# Interface mutations in a minibinder against a bacterial HIT protein

The target is a bacterial histidine triad (HIT) protein.

Target sequence: MRKEDCLFCKIVAGEIPSAKVYEDDRVLAFEDVNPQMPVHTLIVPKNHYDNIGDGIPDDEMGYLFNTVKKIAELKGIAESGYRVIVNTNDDAQQSVHHIHVHVLGGAPMNSGDPSAK

Starting binder sequence: GREYIVLKRVETKRGYLVLVRYREGGETFYRLNVWAKTKPLEEQSLEDAPYAVHFPEEQKEYLPPIEKLMEENQ

Predicted structure:
């Protein structure tokens, strides 16, 4: 399932470039173009859902999150540690409305406290 | 700071798409900025704008697909 007005659908289709990390028939993982950590990889489902509240089936959600382990191993941060973030809608600053899971690591991170600047 | 040239701007139902060109280190780059409608576009800094696509001029063959994406969001 694909939306023509979606940037990440076009990336999944190969119409817009990405630095691919992992791909199979269900997911694509690629590097964030503005990394916030030494490792900053995005994982997207190939089927389009606006956000995690947009009716993504349980098996697709599980597959998506189980892919994090593969990314952490491929990027060498499984032992040192990583943070997993999914932003939903404007208060969380979701800029592209296609589910994407951030995998962040490669250095010590500050607190996850959203009230800290 | 960098000087950004706005090549195209589209208001979408979820925010804005702004295609910019800028120079850094003697090289030319393109960036697609993606904004939510949490504040007016004129109040947002192009330098600090969130972006989803960034590539050097050597890859400018990706501009037509981006422009088509922008049209599809109008």

All structures and binding outcomes described here come from computation, not from experimental measurement.

## 1. Asn73Val

The first mutation, Asn73Val in the binder's helix, is predicted to be damaging. Asn73 rests against target Asp5 and hydrogen-bonds to its backbone, whereas the valine variant cannot be placed reliably on the target. Valine's side chain cannot donate that bond, which may explain the loss. The starting design remains the baseline.

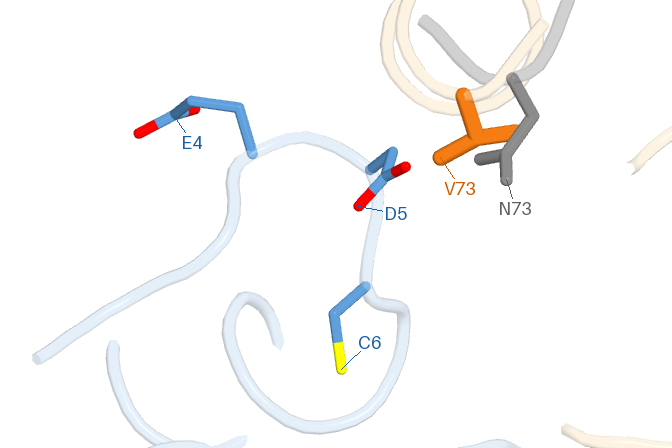
Asn73Val overlaid on the earlier design's pose, with the old side chain gray, the new one orange, and target Glu4, Asp5 and Cys6 blue. The close-ups each come from a single predicted structure, whose polar contacts are dashed; the text counts only contacts that most of the models share.

## 2. Pro50His

With Pro50His in binder strand 4, the modelled interface improves. Proline makes no lasting target contact, but histidine lies against target Gln93 and Ser95 and hydrogen-bonds to the Gln93 backbone. Its reach and polarity probably suit this loop.

Elsewhere, binder Arg31 gains a hydrogen bond to target Asn34, and binder Thr38 and Tyr51 meet target Gln93 and Leu7, respectively. Binder Arg14 loses its salt bridge to target Asp50. His50 is carried forward.

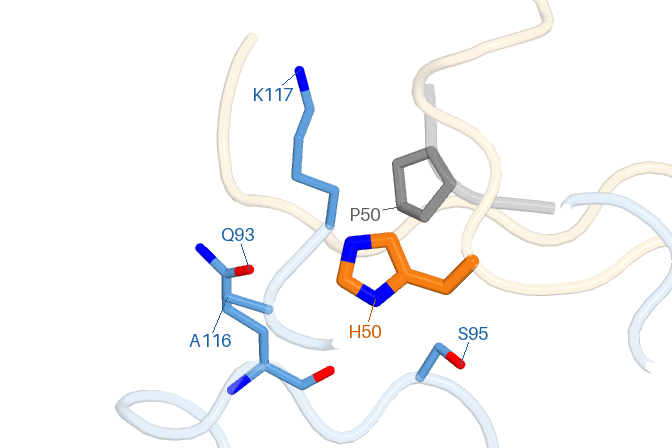
Pro50His beside target Gln93 and Ser95.

## 3. Glu72Leu

Glu72Leu, in the binder's helix, is predicted to be strongly deleterious. Glu72 touches target Glu4 and Asp5 and forms a salt bridge with Lys10, although its charge lies close to the like charge of Glu4. With leucine, no dependable complex emerges, suggesting that a purely hydrophobic side chain suits this charged patch poorly.

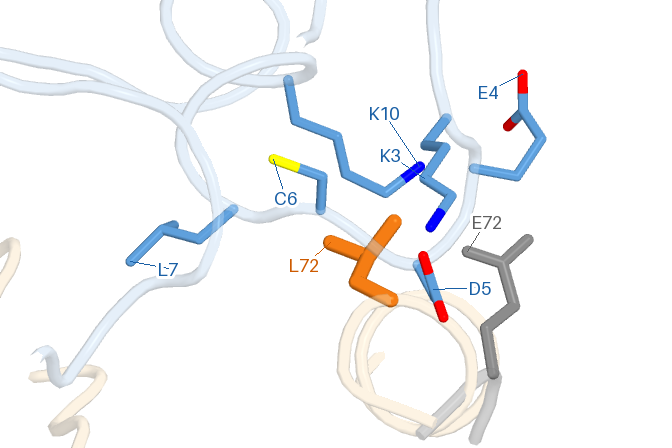
Glu72Leu overlaid on the earlier pose, near target Glu4, Asp5 and Lys10.

## 4. Asn73Lys

The binder carrying Asn73Lys is predicted to bind far worse. Asparagine's hydrogen bond to the target Asp5 backbone gives way to an uncertain binding arrangement. Lysine could in principle complement the aspartate's charge, but this helix position seems to need the geometry of a short amide.

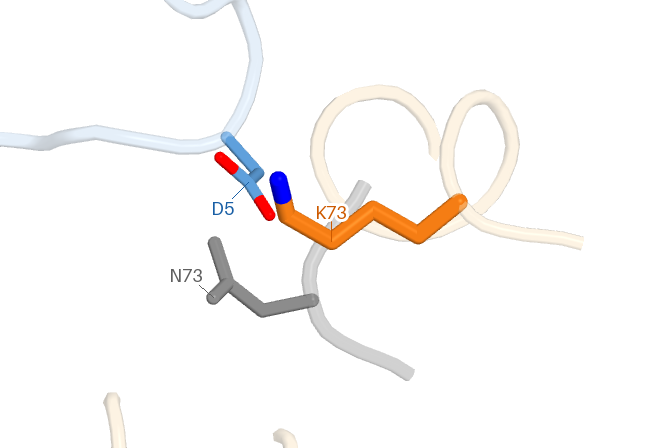
Asn73Lys overlaid on the earlier pose, beside target Asp5.

## 5. Tyr62Arg

The modelled interface deteriorates sharply with Tyr62Arg in the binder's helix. Tyrosine covers target Glu15, Ile16 and Pro17, while the arginine variant has no well-defined placement. An aromatic ring probably fits this partly nonpolar loop better than a flexible cation does, and the baseline keeps Tyr62.

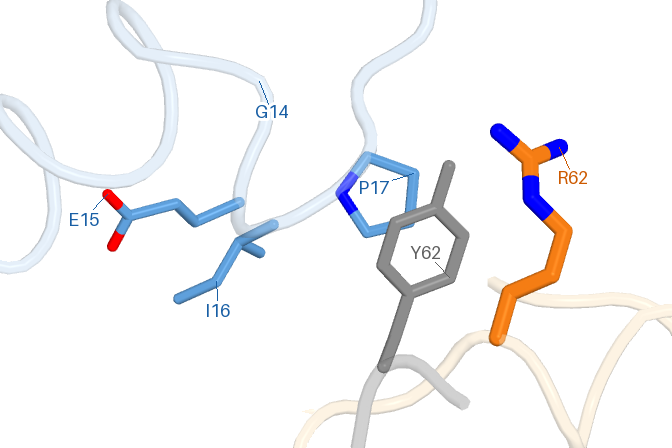
Tyr62Arg with target Glu15, Ile16 and Pro17.

## 6. Asp48Trp and Ala52Ile

This round combines Asp48Trp in a binder loop with Ala52Ile in strand 4, and the predicted effect is strongly negative. Asp48 only grazes target Lys117, and Ala52 sits against target Val33. The variant's contacts cannot be assigned reliably. Added bulk may crowd the interface, but neither mutation can be blamed individually, and neither is kept.

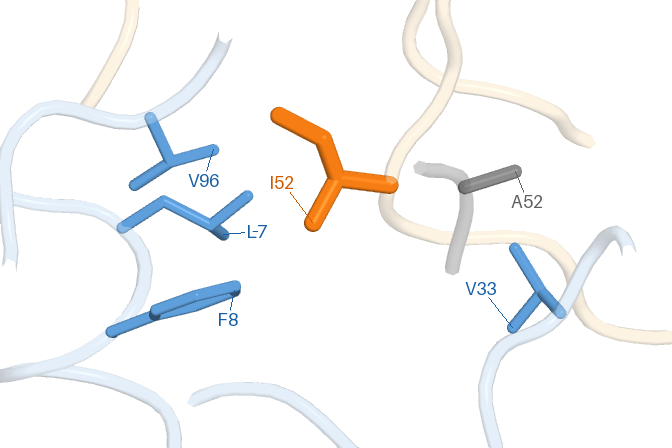
Ala52Ile among target Leu7, Phe8, Val33 and Val96.

## 7. Glu72Gln

Glu72Gln in the binder's helix is predicted to be advantageous. Glutamine preserves the packing against target Glu4 and Asp5, while giving up both the Lys10 salt bridge and the like-charge encounter with Glu4. Relief of repulsion plausibly outweighs the lost ion pair. Leucine also removes the charge, so remaining polar appears to matter. Gln72 joins His50 in the baseline.

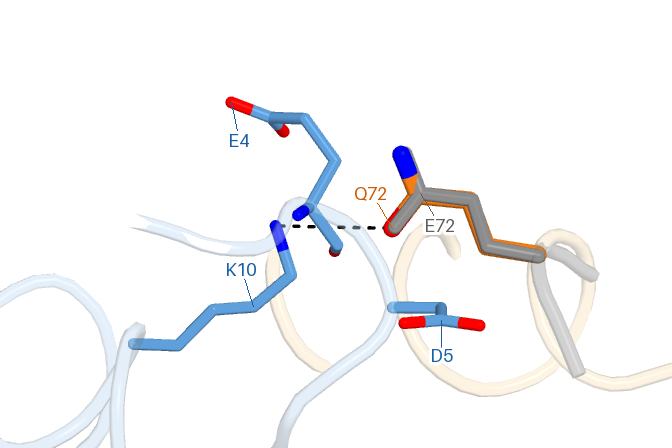
Glu72Gln beside target Glu4, Asp5 and Lys10.

## 8. Tyr51Ile

With Tyr51Ile in strand 4, the binder is predicted to bind worse. Tyrosine spans a largely hydrophobic target surface formed by Leu7, Phe8, Ile11, Phe30, Asp32, Val33 and Leu42. Isoleucine reaches only Phe8, Leu42 and His100, and binder Pro65 loses contact with target Glu15. In this baseline, nothing appears to compensate for the reduced coverage, and tyrosine stays.

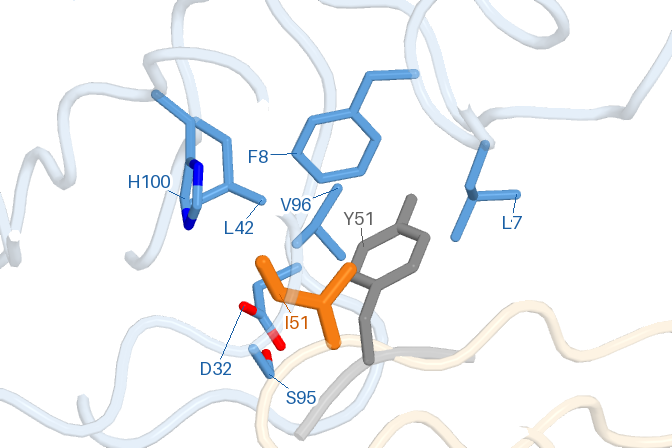
Tyr51Ile among target Leu7, Phe8, Leu42 and His100.

## 9. Glu47Asn

The binder loop mutation Glu47Asn has a negative predicted effect and is not retained. It shortens the side chain and removes a charge, yet both residues merely brush target Asn34. The contacts do not explain the result.

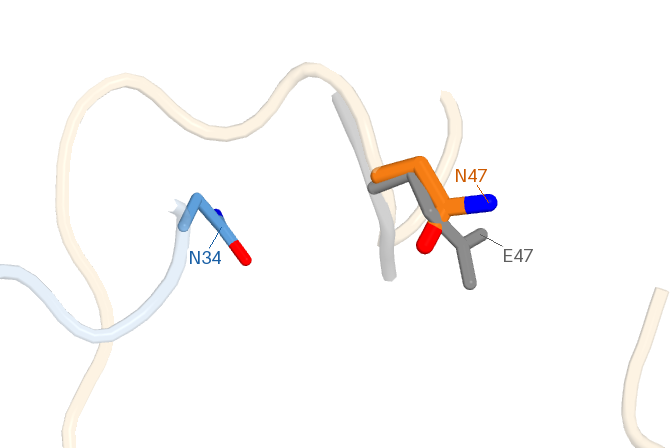
Glu47Asn near target Asn34.

## 10. His50Asn and Tyr62Arg

Together, His50Asn and Tyr62Arg are predicted to be severely damaging. In the baseline, binder His50 meets target Gln93 and Ser95, and binder Tyr62 meets target Glu15, Ile16 and Pro17. The double mutant finds no convincing orientation. Round 5 suggests that Arg62 could suffice for the loss, so the effect of Asn50 remains unknown.

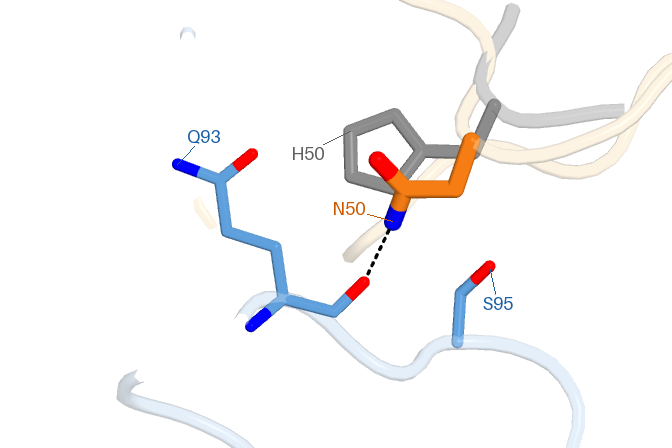
His50Asn beside target Gln93 and Ser95.

## 11. Leu69Phe

Leu69Phe in the binder's helix is predicted to be deleterious. Phenylalanine keeps leucine's contacts with target Asp5, Cys6, Leu7 and Lys10 and adds Ile16. However, binder Pro65 parts from target Glu15, and binder Gln72 from target Asp5. The larger ring may shift the helix at its neighbours' expense. Leu69 is retained.

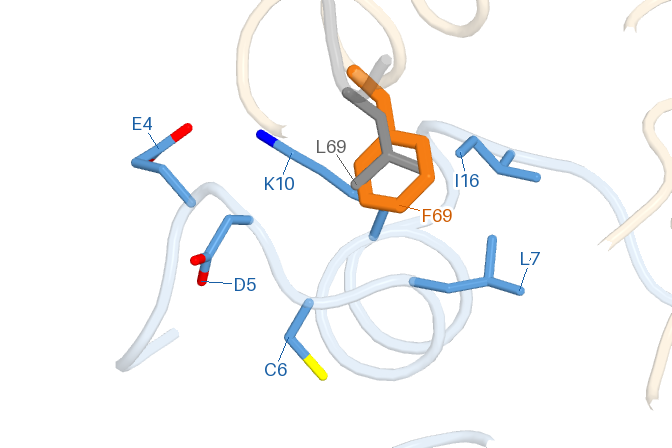
Leu69Phe against target Asp5, Cys6, Leu7, Lys10 and Ile16.

## 12. Pro65Trp

On introducing Pro65Trp into the binder's helix, the modelled interface deteriorates greatly. Proline lies against target Glu15, whereas the tryptophan variant's position on the target is unresolved. The indole may be too bulky, or removing proline may alter the local backbone. The baseline is unchanged.

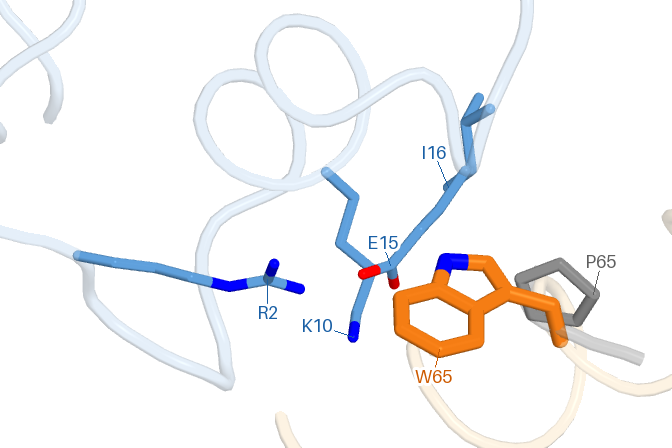
Pro65Trp overlaid on the earlier pose, near target Lys10, Glu15 and Ile16.

## 13. His50Pro

His50Pro restores the binder's original strand 4 residue, with a strongly negative predicted effect. Histidine packs against target Gln93 and Ser95, and without it no reliable complex is obtained. This agrees with round 2 and suggests that engaging this loop still matters with Gln72 present.

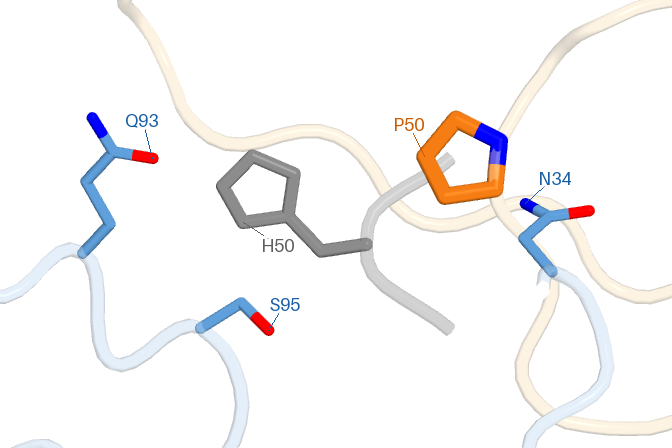
His50Pro overlaid on the earlier pose, with target Asn34, Gln93 and Ser95.

## 14. Tyr51Ile and His54Gln

Pairing Tyr51Ile with His54Gln, both in binder strand 4, is predicted to be beneficial. Ile51 exchanges tyrosine's broad footprint for contacts with target Phe8 and Val96. Gln54 settles against target Val33, where the baseline's His54 has no consistent partner. Binder Tyr62 loses contact with target Ile16.

This variant differs from that of round 8 only by His54Gln, so glutamine accounts for the recovery when Ile51 is present, perhaps by seating the strand differently. Its effect alongside Tyr51 is untested. Both mutations enter the baseline.

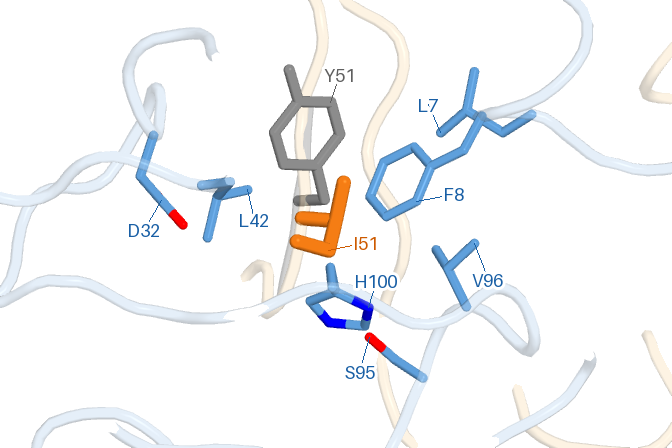
Tyr51Ile among target Phe8, Leu42, Val96 and His100.

## 15. Arg31Ile and Tyr62Met

A binder with Arg31Ile in strand 3 and Tyr62Met in the helix is predicted to bind much worse. Arg31 hydrogen-bonds to target Asn34, and Tyr62 rests on target Glu15 and Pro17. The variant yields no trustworthy bound structure. Loss of the donor, the aromatic ring or both could be responsible, and neither mutation is kept.

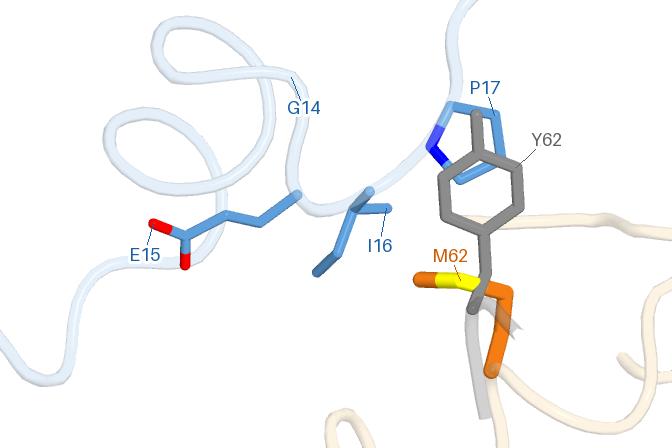
Tyr62Met beside target Glu15, Ile16 and Pro17.

## 16. Glu47Asn

Repeated on the baseline containing Ile51 and Gln54, Glu47Asn is again predicted to be damaging. This binder loop position has only marginal contact with target Asn34 before and after, leaving the preference for glutamate unexplained.

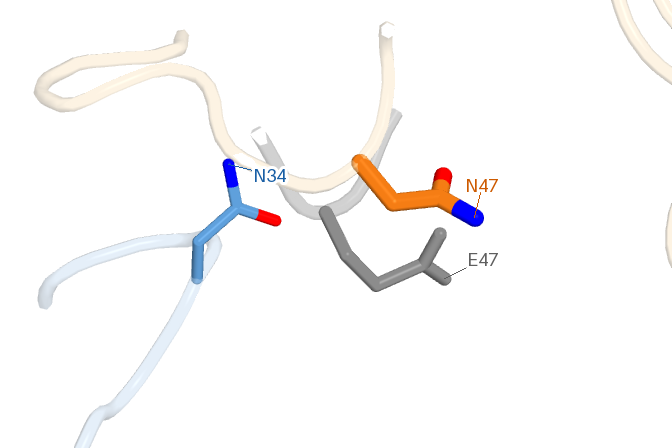
Glu47Asn beside target Asn34.

## The resulting design and the target's preferences

The best design comes from round 14 and carries Pro50His, Tyr51Ile, His54Gln and Glu72Gln. It is predicted to bind far better than the starting design, with a confidently modelled interface.

Final binder sequence: GREYIVLKRVETKRGYLVLVRYREGGETFYRLNVWAKTKPLEEQSLEDAHIAVQFPEEQKEYLPPIEKLMEQNQ

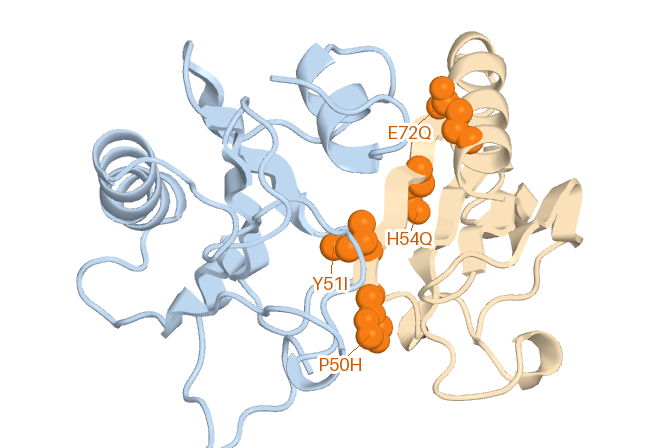
The final complex, with the target pale blue, the binder pale orange and side chains that differ from the start as orange spheres.

The predictions favor a binder that engages this target chiefly through strand 4 and the helix. On the strand, they favor histidine at position 50 against target Gln93 and Ser95, and hydrophobic packing from position 51 against target Phe8. Isoleucine there is advantageous only in combination with Gln54, which meets target Val33. Binder Arg14 and Arg31 add hydrogen bonds to target His97 and Asn34, respectively, although neither is tested alone.

Along the binder's helix, the predictions favor aromatic Tyr62 and compact Pro65 against the target loop around Glu15, and aliphatic Leu69 against target Cys6 and Leu7. The neutral amides Gln72 and Asn73 suit the target's acidic Glu4 and Asp5 segment.

The modelled outcomes argue against hydrophobic replacements at binder positions 72 and 73, positive charge at 62 and 73, bulky rings at 65 and 69, proline at 50 and asparagine at 47.